# Designing a minibinder for the helical face of a mycobacterial antigen

Low molecular weight protein antigen 7, from Mycobacterium, presents a long, mostly helical surface where leucines and tryptophans lie among histidines and charged side chains. An 83-residue minibinder covers it with three helices.

Target sequence: MSQITYQYPAMLAHVGEMRTHNASLRSIGSTIGTEQAALAANWQGDTGQTANQWLSQWNQAQEELAQRHNNLVEIHEQNTMNMMNYDQNEAAKWV

Starting binder: MSRRELRRALKEELRQIKRVQTETYPEEGKFIRQLLKKFGDDDDDDEDSRPILRRFKRPFRELKKAFDDEHDNIDKLEDDVED

Every structure and effect on binding here is computed rather than measured. Each design mutates the running best, initially the starting binder, and is compared with it. Mutated residues belong to the binder, and the partners they touch belong to the target.

## Helix 3 and the target's histidines

Does Q16G+P59Q+E70S+D83N hold the target more tightly? Q16 touches target R68, P59 meets T31 and I32, E70 touches H21 and hydrogen-bonds to H69, and D83 has no steady partner. Seemingly not; the predicted grip stays similar, and the starting binder remains. The new model is too uncertain to interpret.

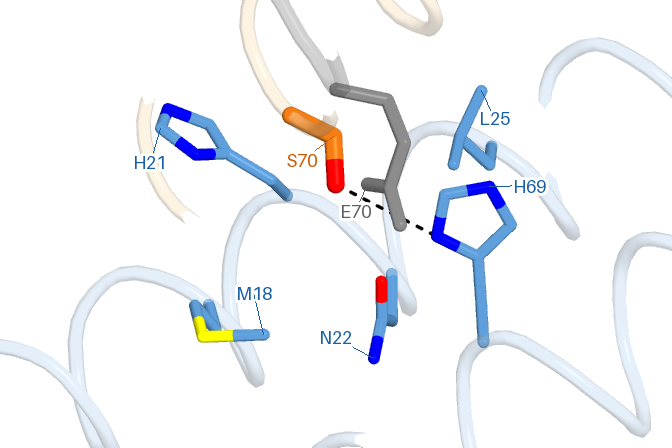
E70S near target H21 and H69, with the old side chain gray, the new one orange and target residues blue. The close-ups each come from a single predicted structure, whose polar contacts are dashed; the text goes by what most predictions agree on, which may be fewer bonds.

What should we expect from L77M, which replaces a leucine resting on target L72 and H76? Predicted binding improves greatly, making this the running best. Methionine keeps H76 and trades L72 for H14 and M18, while the binder shifts and its R3 gains a salt bridge to target D87. The longer, flexible side chain probably suits the reach between these stretches of the target.

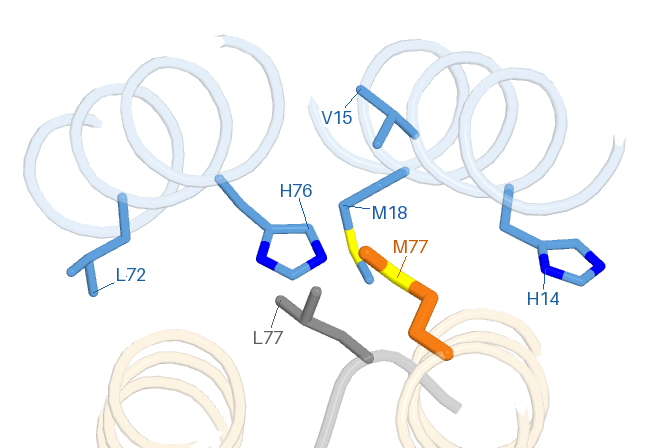
L77M among target H14, M18, L72 and H76.

## The ends and flanks of the interface

How would R3F+F39M+L53M change the interaction? Besides pairing with target D87, R3 touches M83 and Y86 and hydrogen-bonds to the I4 backbone; F39 and L53 meet W43, and F39 also A51. It would greatly weaken predicted binding. No reliable pose emerges, though phenylalanine cannot supply arginine's salt bridge, which may contribute.

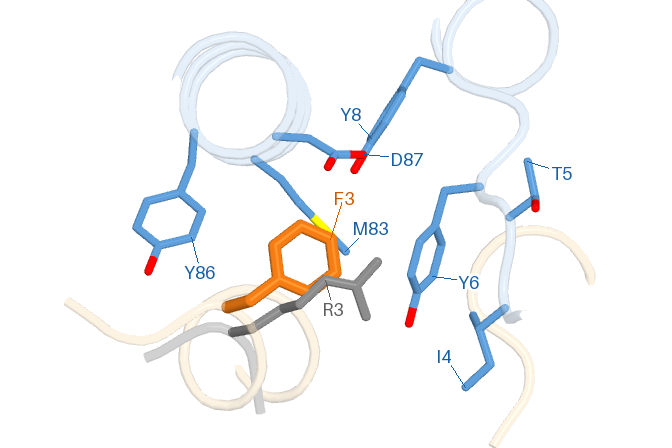
R3F near target I4, M83, Y86 and D87.

Would T24E+E27N+L63K+N73L give a firmer hold? T24 touches target L65, E27 has no steady partner, L63 meets I28 and W58, and N73 touches E17 and H21 and hydrogen-bonds to the H14 backbone. Yes, the predicted hold is firmer, and all four mutations carry forward.

L73 lies against target H14, E17 and M18, and N27 makes a backbone hydrogen bond to W54. These gains may outweigh K63 losing I28 and E24 approaching the like-charged E64, but no mutation can be credited alone.

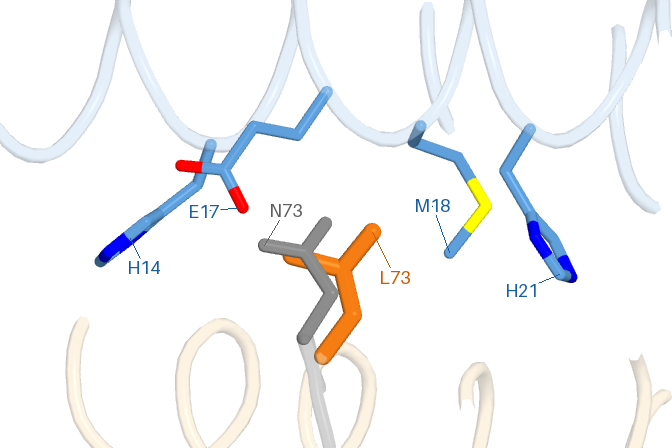
N73L beside target H14, E17, M18 and H21.

Does L10Q, replacing a leucine against target L72, I75 and H76, tighten the grip? Seemingly not; predicted binding is similar, and leucine stays. Glutamine hydrogen-bonds to H76, perhaps compensating for the lost nonpolar contact.

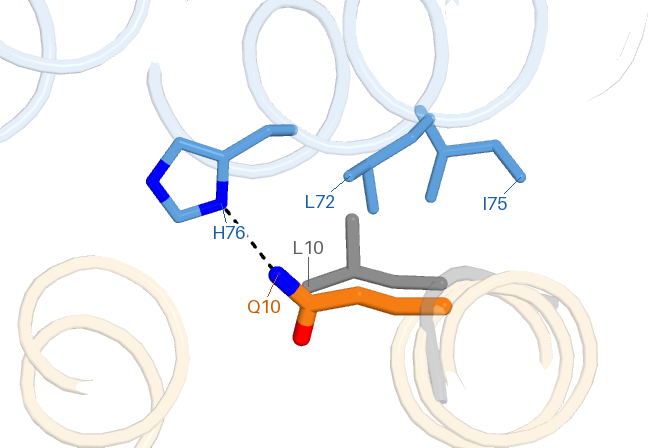
L10Q beside target L72, I75 and H76.

What is the expected effect of F39R, where phenylalanine touches target L39 and W43? Essentially none, so it is not kept. Arginine still lies against W43, suggesting that this site does not need an aromatic ring.

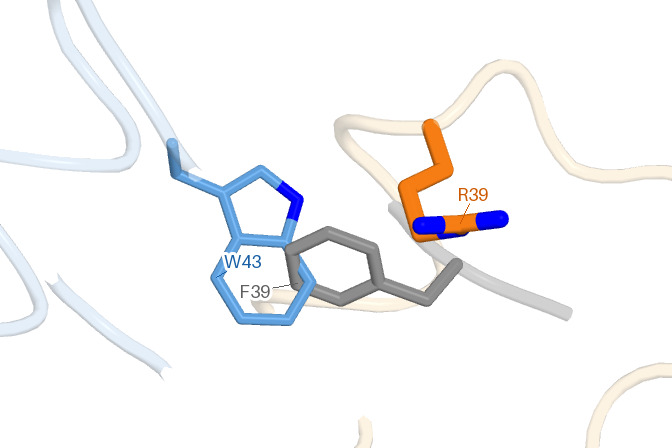
F39R beside target W43, with the old binder overlaid on the new pose.

## Around target H21 and H69

How would R3Y+F39Y+E70K alter binding? R3 touches target M83, F39 meets L39 and W43, and E70 touches M18 and hydrogen-bonds to H21 and H69. The modelled interaction would weaken sharply. Y3 adds N79, Y39 hydrogen-bonds to W43, and K70 bonds to N22 and H69 but no longer H21. Reversing the charge beside the histidines is a plausible cause, though not isolated here.

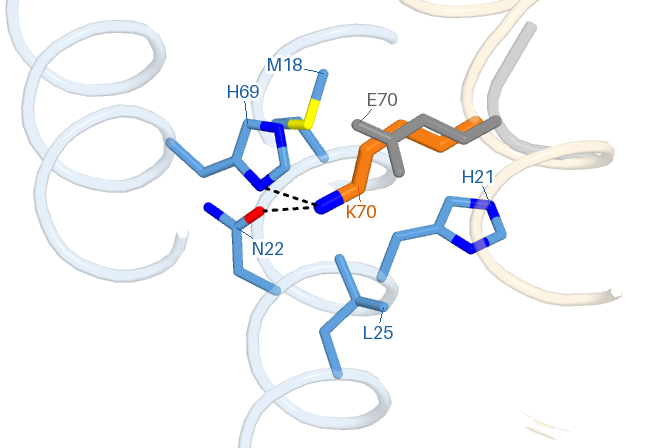
E70K near target H21, N22 and H69.

Would the binder hold more firmly with E28V+A66Q+E70T+V81S? E28 touches target W58, A66 meets L25 and makes a backbone hydrogen bond to H21, E70 bridges H21 and H69, and V81 grazes H76 and N79. No, far less firmly, by prediction. Q66 gains contacts, but V28 only brushes W54 and W58, and T70 retains just M18. Threonine may be too short to link the histidines.

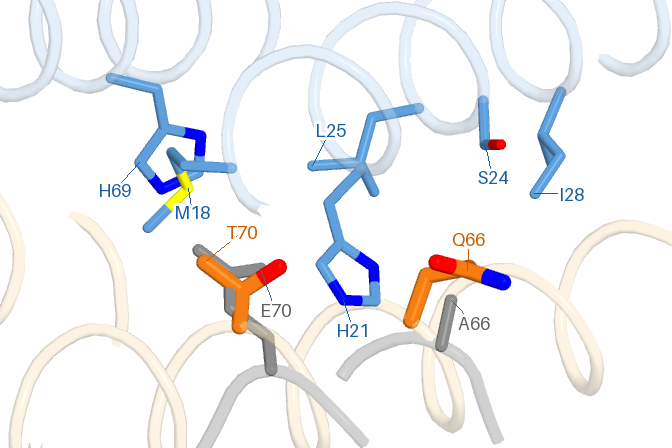
E70T and A66Q near target M18, H21, S24, L25 and H69.

## Helix 1 and the nonpolar patches

Does L14P+Y25W+F39I grip more tightly? L14 touches target L72; Y25 lies on W58, A61 and L65 and hydrogen-bonds to Q62; F39 meets L39 and W43. Apparently not; the predicted grip is similar, and the running best stands. P14 touches H76, W25 keeps only L65, and I39 has no steady partner. The contacts do not explain this tolerance, especially as proline usually disrupts helices.

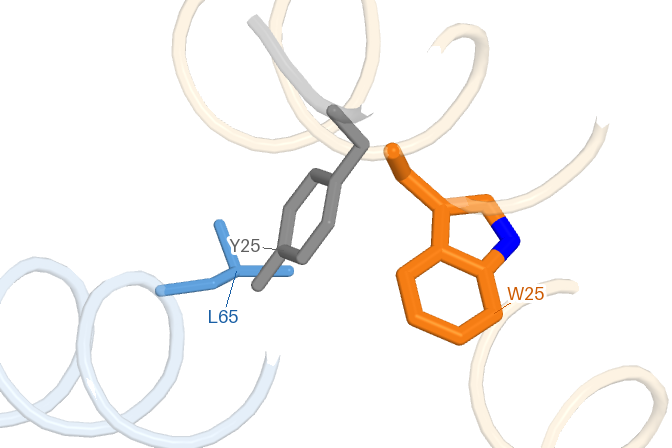
Y25W beside target L65, with the old binder overlaid on the new pose.

What should E13W+L14M+K76T+M77I do? E13 forms a salt bridge with target R68 and touches N71 and L72, L14 meets L72, K76 meets H14, and M77 contacts M18, L72 and H76. It is expected to diminish binding greatly. The binder cannot be placed reliably, so the missing charge partner for R68 and the loss of methionine are only suspects.

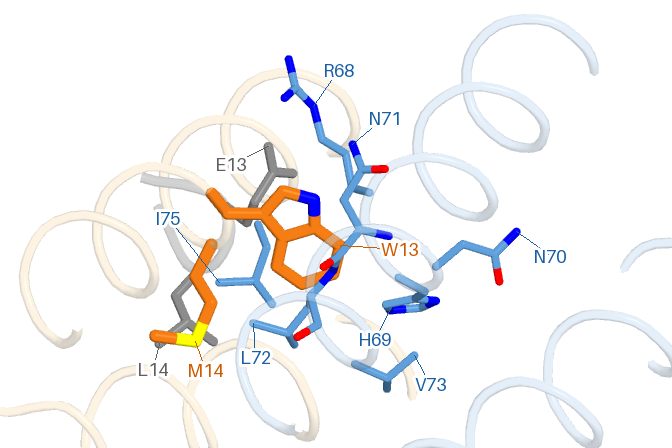
E13W and L14M near target R68, N71 and L72, with the variant overlaid on the earlier pose.

How would F56D, removing a ring that lies against target E35, Q36 and L39, change the interaction? It would greatly weaken predicted binding. Aspartate finds no steady partner, the pose shifts, and binder R55 loses its salt bridge to E35. A short acid probably both sacrifices nonpolar packing and repels that glutamate.

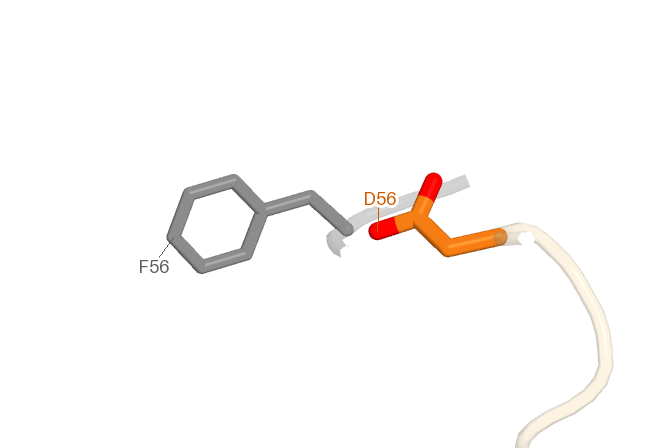
F56D, with the old binder overlaid on the new pose and no target residue close enough to draw.

Would L6F+A66I+D69K make for a firmer hold? L6 touches target N79, A66 contacts H21 and L25, and D69 lacks a steady partner. Yes, the computed hold is firmer, and this becomes the running best. F6 reaches N82, M83 and Y86, I66 covers H21, S24 and L25, and K69 just skims H21. The two larger nonpolar side chains probably cover the surface better, though their contributions cannot be separated.

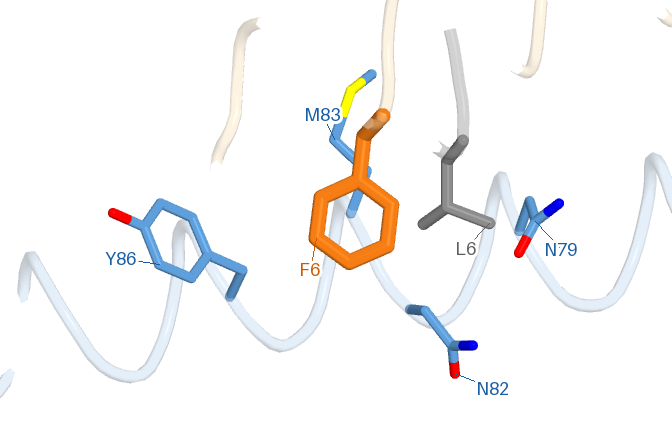
L6F near target N79, N82, M83 and Y86, with the old binder overlaid on the new pose.

## Around target H76 and W58

Does E13F+Y25K+E62K+L73W hold on more tightly? E13 now hydrogen-bonds to target H76 and N79, Y25 covers the patch around W58 and Q62, E62 grazes I28, and L73 meets H14, E17 and M18. Seemingly not; its predicted grip loosens. In a shifted pose, F13 touches M18, L72 and H76, K62 meets I28, W73 hydrogen-bonds to H14, and K25 has no steady partner. Losing the E13 hydrogen bonds and Y25 packing may outweigh the gains.

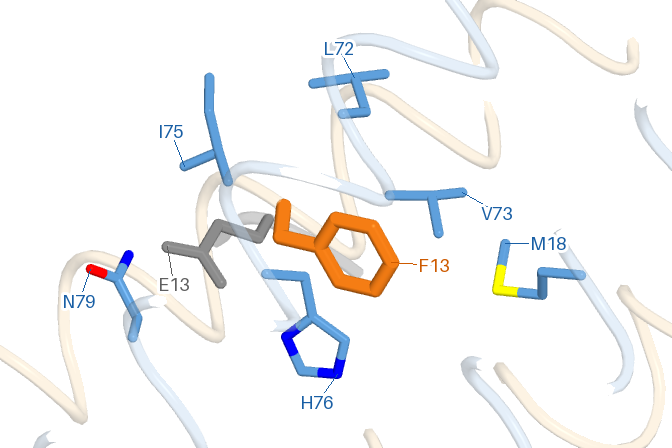
E13F near target M18, L72, H76 and N79.

What effect is expected from L10E+K38R+K63V+F67M? L10 touches target H76, N79 and M83, K38 meets W43, K63 meets W58, and F67 spans L25 and L65. Binding is expected to diminish. E10 hydrogen-bonds to H76 and V63 adds L25 and I28, but R38 loses W43 and M67 loses L65. The pose also shifts, breaking the salt bridge from binder R3 to target D87, which may add to the cost.

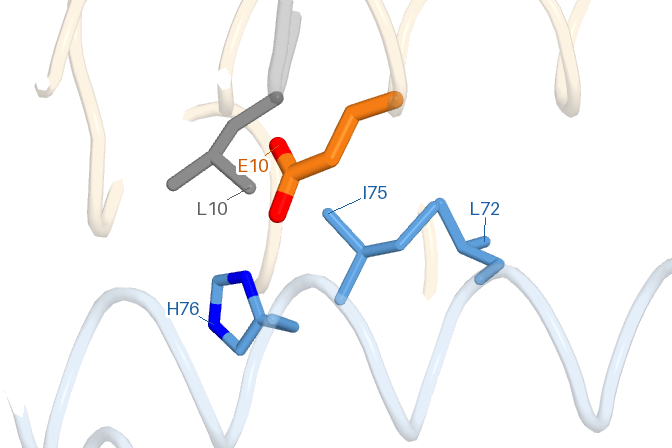
L10E near target L72, I75 and H76, with the old binder overlaid on the new pose.

## The histidine pair and the helix 2 face

How would E70K alone change things, given the glutamate's hydrogen bonds to target H21 and H69? It would weaken the predicted interaction. Lysine again bonds to N22 and H69, touching H21 without a hydrogen bond. A carboxylate seems better suited to bridging these histidines, although E70S came with no net loss in the first design, before that bridge had formed.

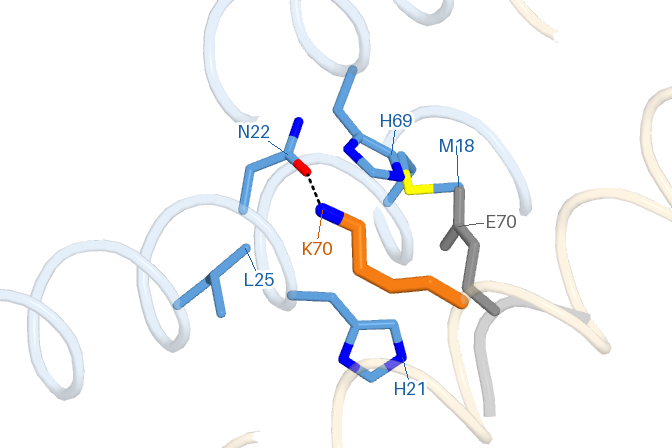
E70K among target M18, H21, N22 and H69.

Would the hold be firmer with F31H, replacing a ring nestled among target L39, A51, W54 and L55? No, it is predicted to be less firm. Histidine keeps only W54, probably because its smaller, more polar ring fits this greasy patch poorly.

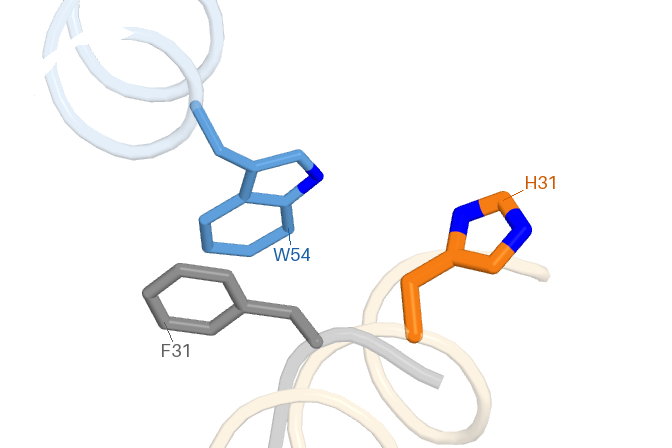
F31H beside target W54, with the old binder overlaid on the new pose.

Does E28R+F31L+F39Y+E70V tighten the grip? E28 touches target W54 and hydrogen-bonds to W58, F31 fills the greasy patch, F39 meets L39, N42 and W43, and E70 bridges the histidines. Seemingly not; the predicted grip loosens greatly. The pose shifts, Y39 touches W43 and T47, L31 keeps only W54, and neither R28 nor V70 hydrogen-bonds to the target. Several losses probably add up.

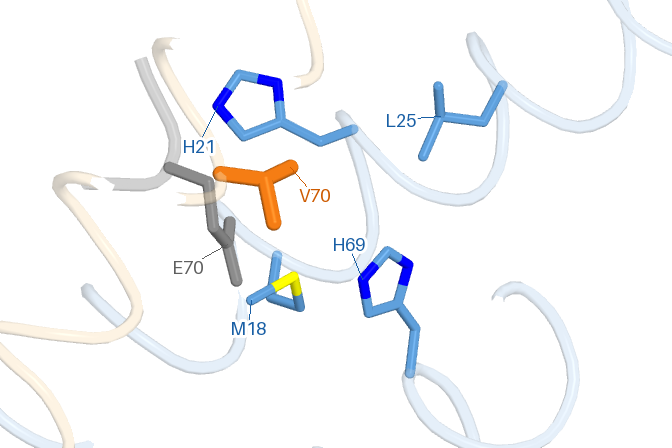
E70V near target M18, H21, L25 and H69.

## What this surface wants

The best design overall carries L6F+T24E+E27N+L63K+A66I+D69K+N73L+L77M. Its interface is confidently modelled, and its predicted binding is far better than the starting binder's.

Final sequence: MSRREFRRALKEELRQIKRVQTEEYPNEGKFIRQLLKKFGDDDDDDEDSRPILRRFKRPFREKKKIFDKEHDLIDKMEDDVED

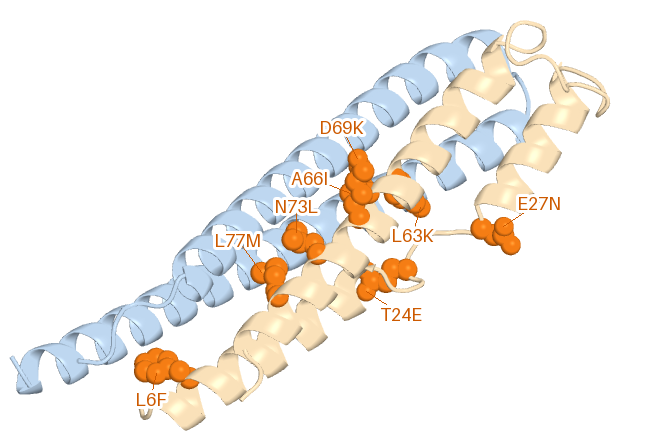
The final complex, with the target pale blue, the binder pale orange and side chains changed from the start as orange spheres.

The predictions favor a flexible methionine at binder position 77, against target H14 and M18, and phenylalanines at 31 and 56, on the nonpolar surface around target L39 and L55. They also favor glutamate at 70, linking target H21 and H69. Single mutations support each of these choices.

Larger nonpolar residues at binder positions 6 and 66, leucine at 73 and asparagine at 27 also look favorable, but only as members of groups. Position 39 is tolerant, and position 10 accepts glutamine. The predictions argue against a short acid at 56, a polar ring at 31 and a positive charge at 70.